# Editing a nanobody against Vibrio vulnificus ParA

The starting design is a 121-residue nanobody that sits against a helical surface of the chromosome partitioning protein ParA from Vibrio vulnificus.

Target sequence: MSQNNSSLIGEFSSLDSRIAETEENIRRLNVTLTKTYFHPQYLEHCRGYLAHYETVLEELKSLKKAKDKSKM

Starting nanobody: QVQLVESGGGVVQPGRSLRLSCAASGFTVSSNNMGWYRQAPGKQRELVASILGSDGFKNYADSVKGRFTISRDNSKNTMYLQMNSLKPEDTAVYYCAKAKDGGFLFPNLYWGQGTQVTVSS

Its CDR2 covers target His45, Tyr49, His52 and Tyr53, its framework meets target Gln41, Tyr42 and His45, and CDR3 contributes Phe104. Numbering runs sequentially along each chain, and edited positions always belong to the binder. Every structure here, like every gain or loss, is a computational estimate rather than a measurement.

## Asparagine 59 to aspartate, phenylalanine 104 to valine

In CDR2, Asn59 hydrogen-bonds to target His45, while Phe104 lies against target Leu29, Tyr49 and Tyr53. The candidate containing both edits is predicted to bind more loosely. It has no reliable pose, so contacts cannot explain why.

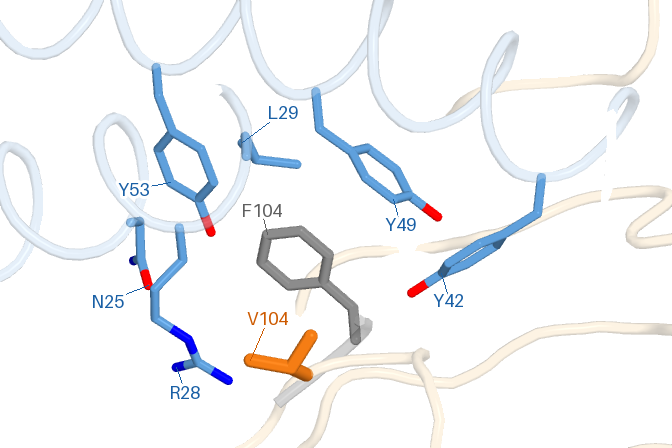
Phenylalanine 104 to valine overlaid on the earlier pose, with the old side chain gray, the new one orange, and target residues including Leu29, Tyr49 and Tyr53 blue. Only one of the repeated predictions is pictured each time, with dashes for its possible hydrogen bonds; only those that persist from model to model count as bonds in the text.

## Asparagine 59 to leucine

Besides hydrogen-bonding, Asn59 rests against target His45 and Tyr49. The prediction for leucine reads: probably a better binder, and the new running best. Leu59 contacts target His45, Gly48 and Tyr49, suggesting that nonpolar packing here outweighs the lost hydrogen bonds.

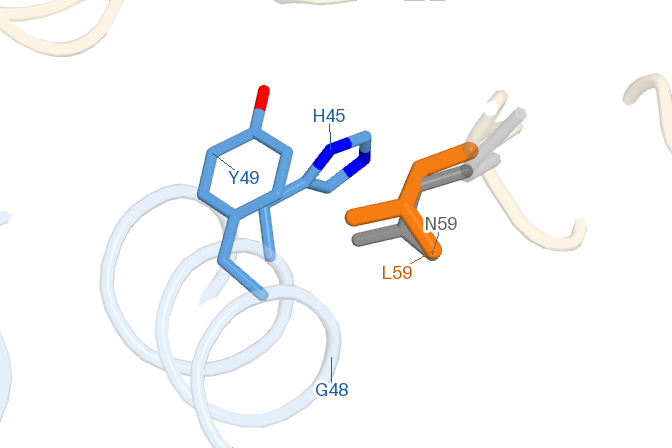
Asparagine 59 to leucine, beside target His45, Gly48 and Tyr49.

## Leucine 52 to serine, phenylalanine 57 to tyrosine, phenylalanine 104 to serine, proline 107 to glutamate

In CDR2, Leu52 touches target Tyr49 and Tyr53, and Phe57 touches target His52. In CDR3, Phe104 spans target Asn25, Arg28, Leu29, Tyr49 and Tyr53, while Pro107 has no steady partner. Put simply, these edits make the binder stick more tightly in the model, and all carry forward.

The pose shifts. Ser52 hydrogen-bonds to target Tyr53, Tyr57 adds packing and a backbone hydrogen bond with target Tyr49, and Ser104 just grazes target Thr32. Glu107 forms a salt bridge with target Lys35, and the binder's unedited Ser54 gains hydrogen bonds to target Glu21 and Asn25. Removing bulk may allow this more polar fit, but no single edit can be credited.

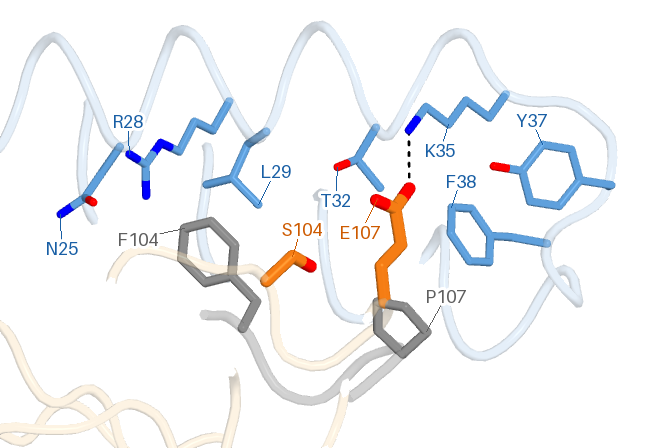
Phenylalanine 104 to serine and proline 107 to glutamate, near target Leu29, Thr32, Lys35 and Phe38.

## Tyrosine 57 to asparagine, lysine 58 to phenylalanine

Tyr57 leans on target Tyr49 and His52, while Lys58 only brushes that tyrosine. The change seems to hurt predicted binding badly. No dependable pose emerges, though losing the ring at 57 is a plausible cause.

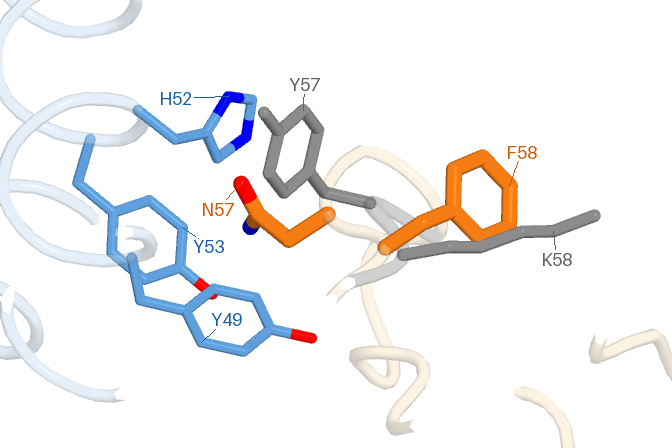
Tyrosine 57 to asparagine and lysine 58 to phenylalanine, overlaid on the earlier pose by target Tyr49, His52 and Tyr53.

## Tyrosine 57 to glutamine, leucine 59 to phenylalanine

Together, Tyr57 and Leu59 cover target His45, Gly48, Tyr49 and His52. Swap in this pair and the binder ends up far weaker in the prediction. Its placement is uncertain; glutamine may cover too little, or phenylalanine may crowd the helix.

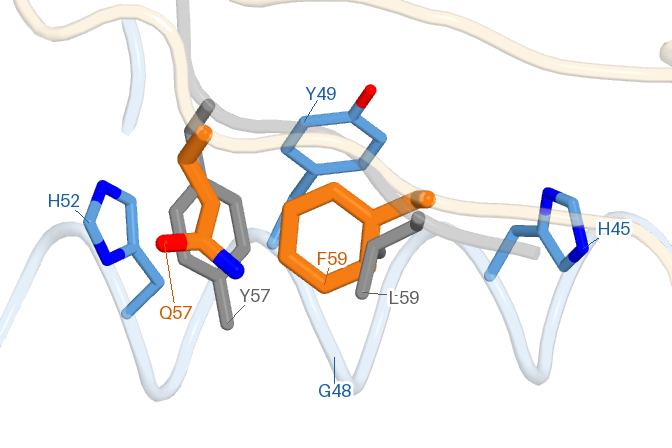
Tyrosine 57 to glutamine and leucine 59 to phenylalanine, with target His45, Gly48, Tyr49 and His52.

## Serine 52 to valine

Ser52 hydrogen-bonds to target Tyr53. The sequence containing valine is predicted to bind much more loosely, with no trustworthy pose. Valine removes the hydroxyl and adds branching. Leucine was accommodated before the pose shifted, so the apparent preference for serine may belong to the newer arrangement.

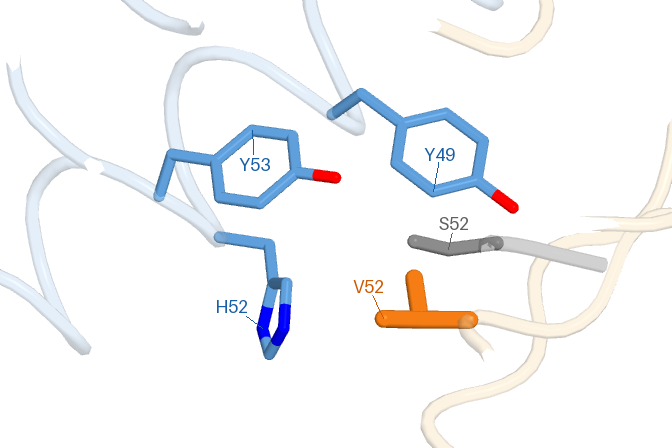
Serine 52 to valine, near target Tyr49, His52 and Tyr53.

## Aspartate 55 to glutamine

Asp55, in CDR2, hydrogen-bonds to target His52. The computed verdict on glutamine: probably a much worse binder. The model cannot place it confidently, but a longer, neutral side chain may suit that histidine less than a short carboxylate.

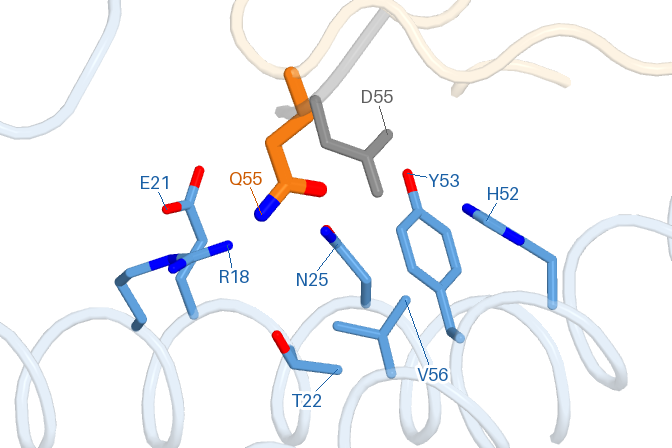
Aspartate 55 to glutamine, with target Arg18, Glu21, His52 and Tyr53.

## Serine 50 to arginine, serine 104 to isoleucine

Ser50, in CDR2, hydrogen-bonds to target His45 and Tyr49, while Ser104 hardly reaches target Thr32. Put simply, the pair is expected to make the binder stick far less tightly. The pose is unresolved; arginine may be too large for the space at 50.

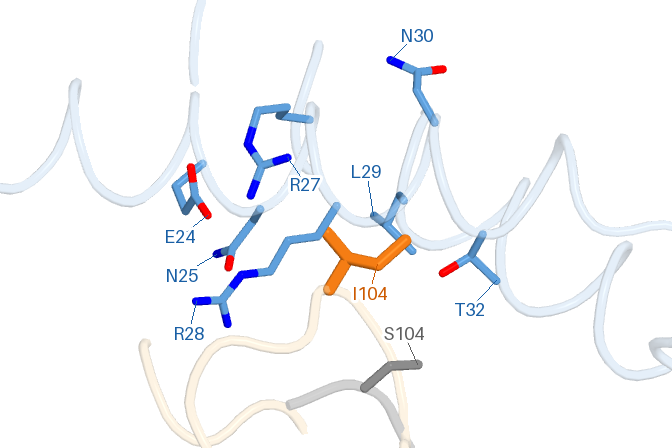
Serine 104 to isoleucine, overlaid on the earlier pose near target Arg28, Leu29 and Thr32.

## Aspartate 55 to threonine, lysine 58 to glutamate, glycine 102 to glutamate, phenylalanine 106 to tryptophan

Asp55 bonds to target His52, and Lys58 skims target Tyr49. In CDR3, Gly102 makes a backbone hydrogen bond with target Arg28, and Phe106 nestles among target Phe38, Tyr42, His45 and Cys46. These changes seem to hurt modelled binding greatly.

Thr55 keeps its hydrogen bond and Glu58 stays peripheral, but Glu102 loses target Arg28. Trp106 lies against target Tyr42 and Tyr49, and framework contacts with that Tyr42 disappear. The CDR3 edits look the likelier culprits, though neither is isolated.

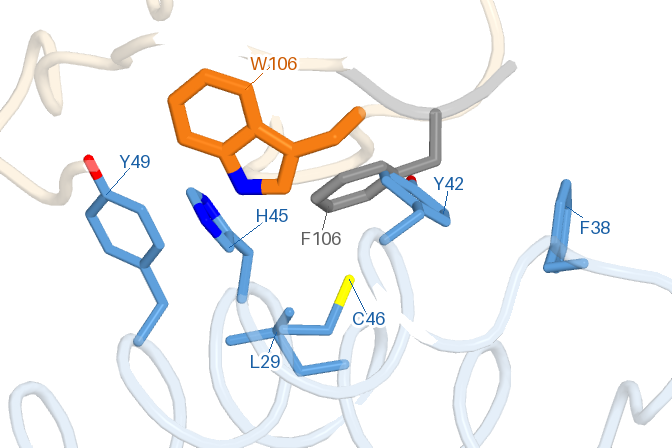
Phenylalanine 106 to tryptophan, among target Phe38, Tyr42, His45 and Tyr49.

## Isoleucine 51 to tryptophan, phenylalanine 106 to glutamine

Ile51, in CDR2, grazes target Tyr49, while Phe106 fills the patch around target Tyr42. Swap in both and the predicted result is a weaker binder. Trp51 gains a backbone hydrogen bond with target Tyr49, as does Gln106 with target Tyr42. However, position 106 loses target His45 and Cys46, and the new bonds may not repay that packing.

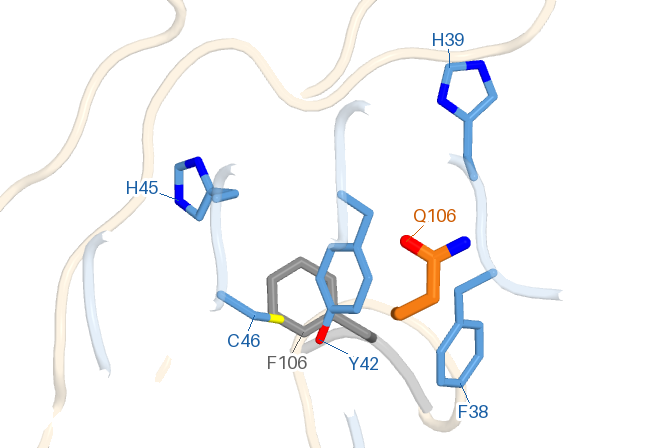
Phenylalanine 106 to glutamine, beside target Phe38, Tyr42, His45 and Cys46.

## Tyrosine 57 to alanine, leucine 59 to valine

Tyr57 and Leu59 lie along the target helix from His45 to His52. The candidate containing these smaller residues is predicted to bind far more loosely. It finds no convincing pose, perhaps because too little side chain remains to cover the helix.

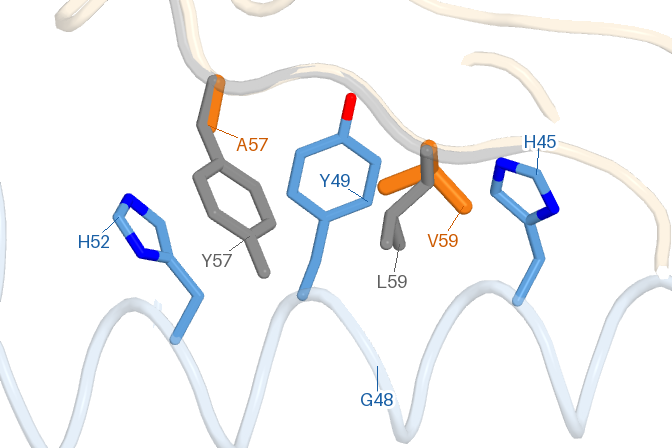
Tyrosine 57 to alanine and leucine 59 to valine, overlaid on the earlier pose by target His45, Gly48, Tyr49 and His52.

## Phenylalanine 106 to histidine

Phe106 contacts target Phe38, Tyr42, His45 and Cys46. The model's call on histidine: probably a far worse binder. His106 keeps target Phe38 and Tyr42 but loses the others, and binder Tyr37 and Arg45 release target Tyr42. Alongside the glutamine and tryptophan candidates, this suggests a preference for a nonpolar ring of phenylalanine's size.

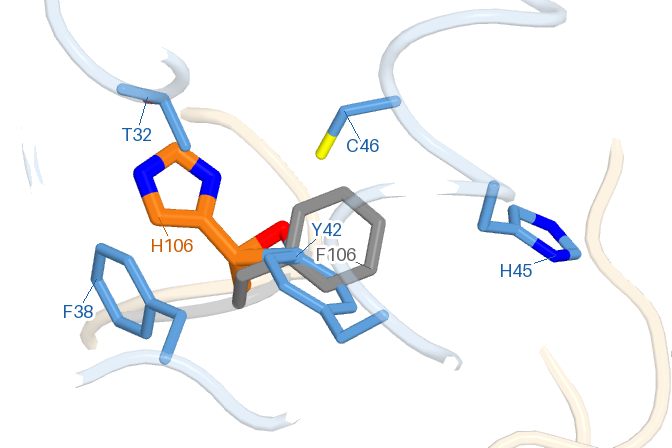
Phenylalanine 106 to histidine, with target Phe38, Tyr42, His45 and Cys46.

## Serine 50 to methionine, tyrosine 57 to phenylalanine, leucine 59 to phenylalanine, glutamate 107 to leucine

Ser50, Tyr57 and Leu59 all meet target Tyr49, and Glu107 pairs with target Lys35. Put simply, this set makes the modelled binder stick much less tightly. Without a credible pose, crowding and lost polar bonds are only guesses at the cause.

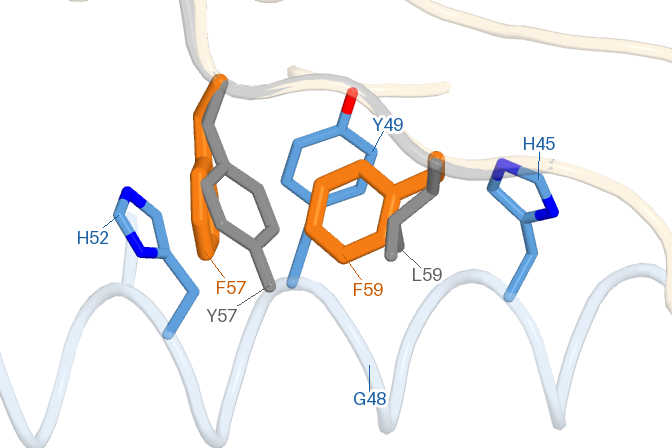
Tyrosine 57 and leucine 59 each to phenylalanine, overlaid on the earlier pose by target His45, Gly48, Tyr49 and His52.

## Serine 50 to glutamine, aspartate 55 to methionine

Ser50 hydrogen-bonds to target His45 and Tyr49, and Asp55 to target His52. The double change seems to hurt predicted affinity severely. The geometry is unclear, but both sites may need short polar side chains.

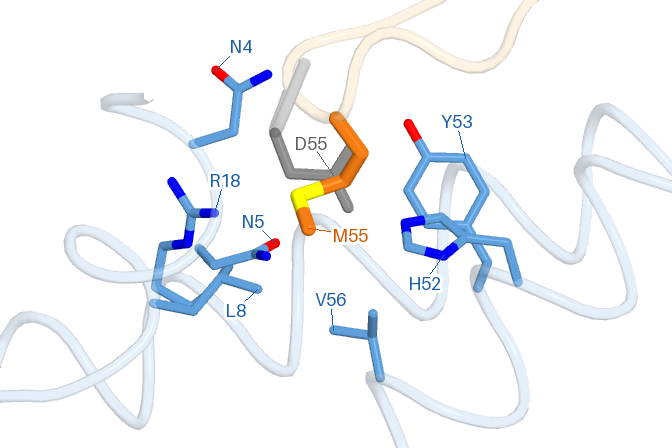
Aspartate 55 to methionine, near target His52, Tyr53 and Val56.

## Leucine 105 to proline, asparagine 108 to proline

Neither CDR3 residue touches the target steadily. Swap in the prolines and the candidate ends up a stronger predicted binder, becoming the running best.

Pro105 rests on target Arg28 and Leu29 and makes a backbone hydrogen bond with target Tyr42, while Pro108 has no lasting contact. Binder Gln44 and Gly103 gain hydrogen bonds to target His39 and Arg28, respectively. Proline restricts the backbone, so either edit may help shape the loop. Framework contacts with target Tyr42 vanish here too, so their loss alone is unlikely to explain earlier setbacks.

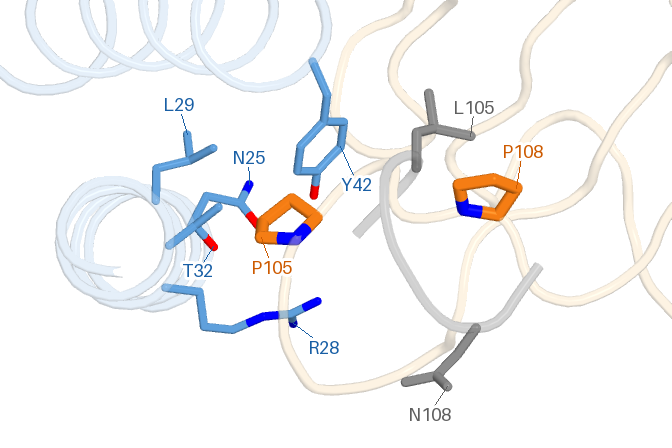
Leucine 105 and asparagine 108 each to proline, with the old binder overlaid on the new pose near target Arg28, Leu29 and Tyr42.

## Serine 50 to valine, serine 54 to tyrosine, phenylalanine 106 to valine, glutamate 107 to methionine

Ser50 bonds to target His45 and Tyr49, and Ser54 to target Glu21 and Asn25. Phe106 now touches target Tyr49, while Glu107 lies on target Phe38 and Tyr42. The sequence containing these edits is predicted to bind far more loosely. Lost serine hydrogen bonds may contribute, but there is no reliable pose to check.

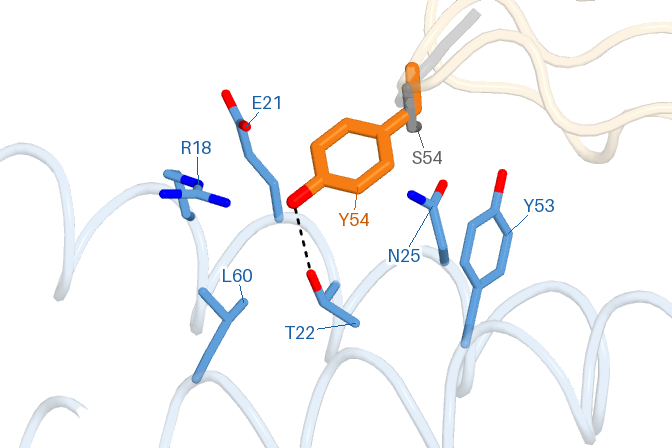
Serine 54 to tyrosine, near target Glu21, Asn25 and Tyr53.

## The best design and what the target wants

The overall best is the double-proline candidate, which also carries Ser52, Tyr57, Leu59, Ser104 and Glu107. It is predicted to bind far better than the start, with moderate confidence in its interface.

Final nanobody: QVQLVESGGGVVQPGRSLRLSCAASGFTVSSNNMGWYRQAPGKQRELVASISGSDGYKLYADSVKGRFTISRDNSKNTMYLQMNSLKPEDTAVYYCAKAKDGGSPFEPLYWGQGTQVTVSS

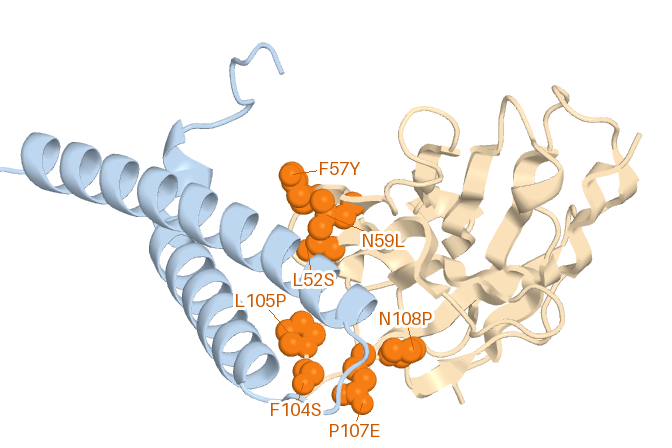
The whole final complex, with the target pale blue, the binder pale orange, and side chains that differ from the start as orange spheres.

The predictions favor a CDR2 that combines short polar residues with well-sized packing groups. Binder Ser50, Ser52 and Asp55 hydrogen-bond along target His45, Tyr49, His52 and Tyr53, while Ser54 reaches target Glu21 and Asn25. The binder's aromatic Tyr57 and aliphatic Leu59 cover the helix around target Tyr49.

In CDR3, they favor small Ser104, the proline pair, nonpolar Phe106 and Glu107, which ends up against target Phe38 and Tyr42 without its earlier salt bridge.

Single edits argue against valine at binder position 52, glutamine at 55 and histidine at 106. Combined edits suggest, less directly, avoiding larger residues at 50, losing the ring at 57, or resizing the leucine at 59.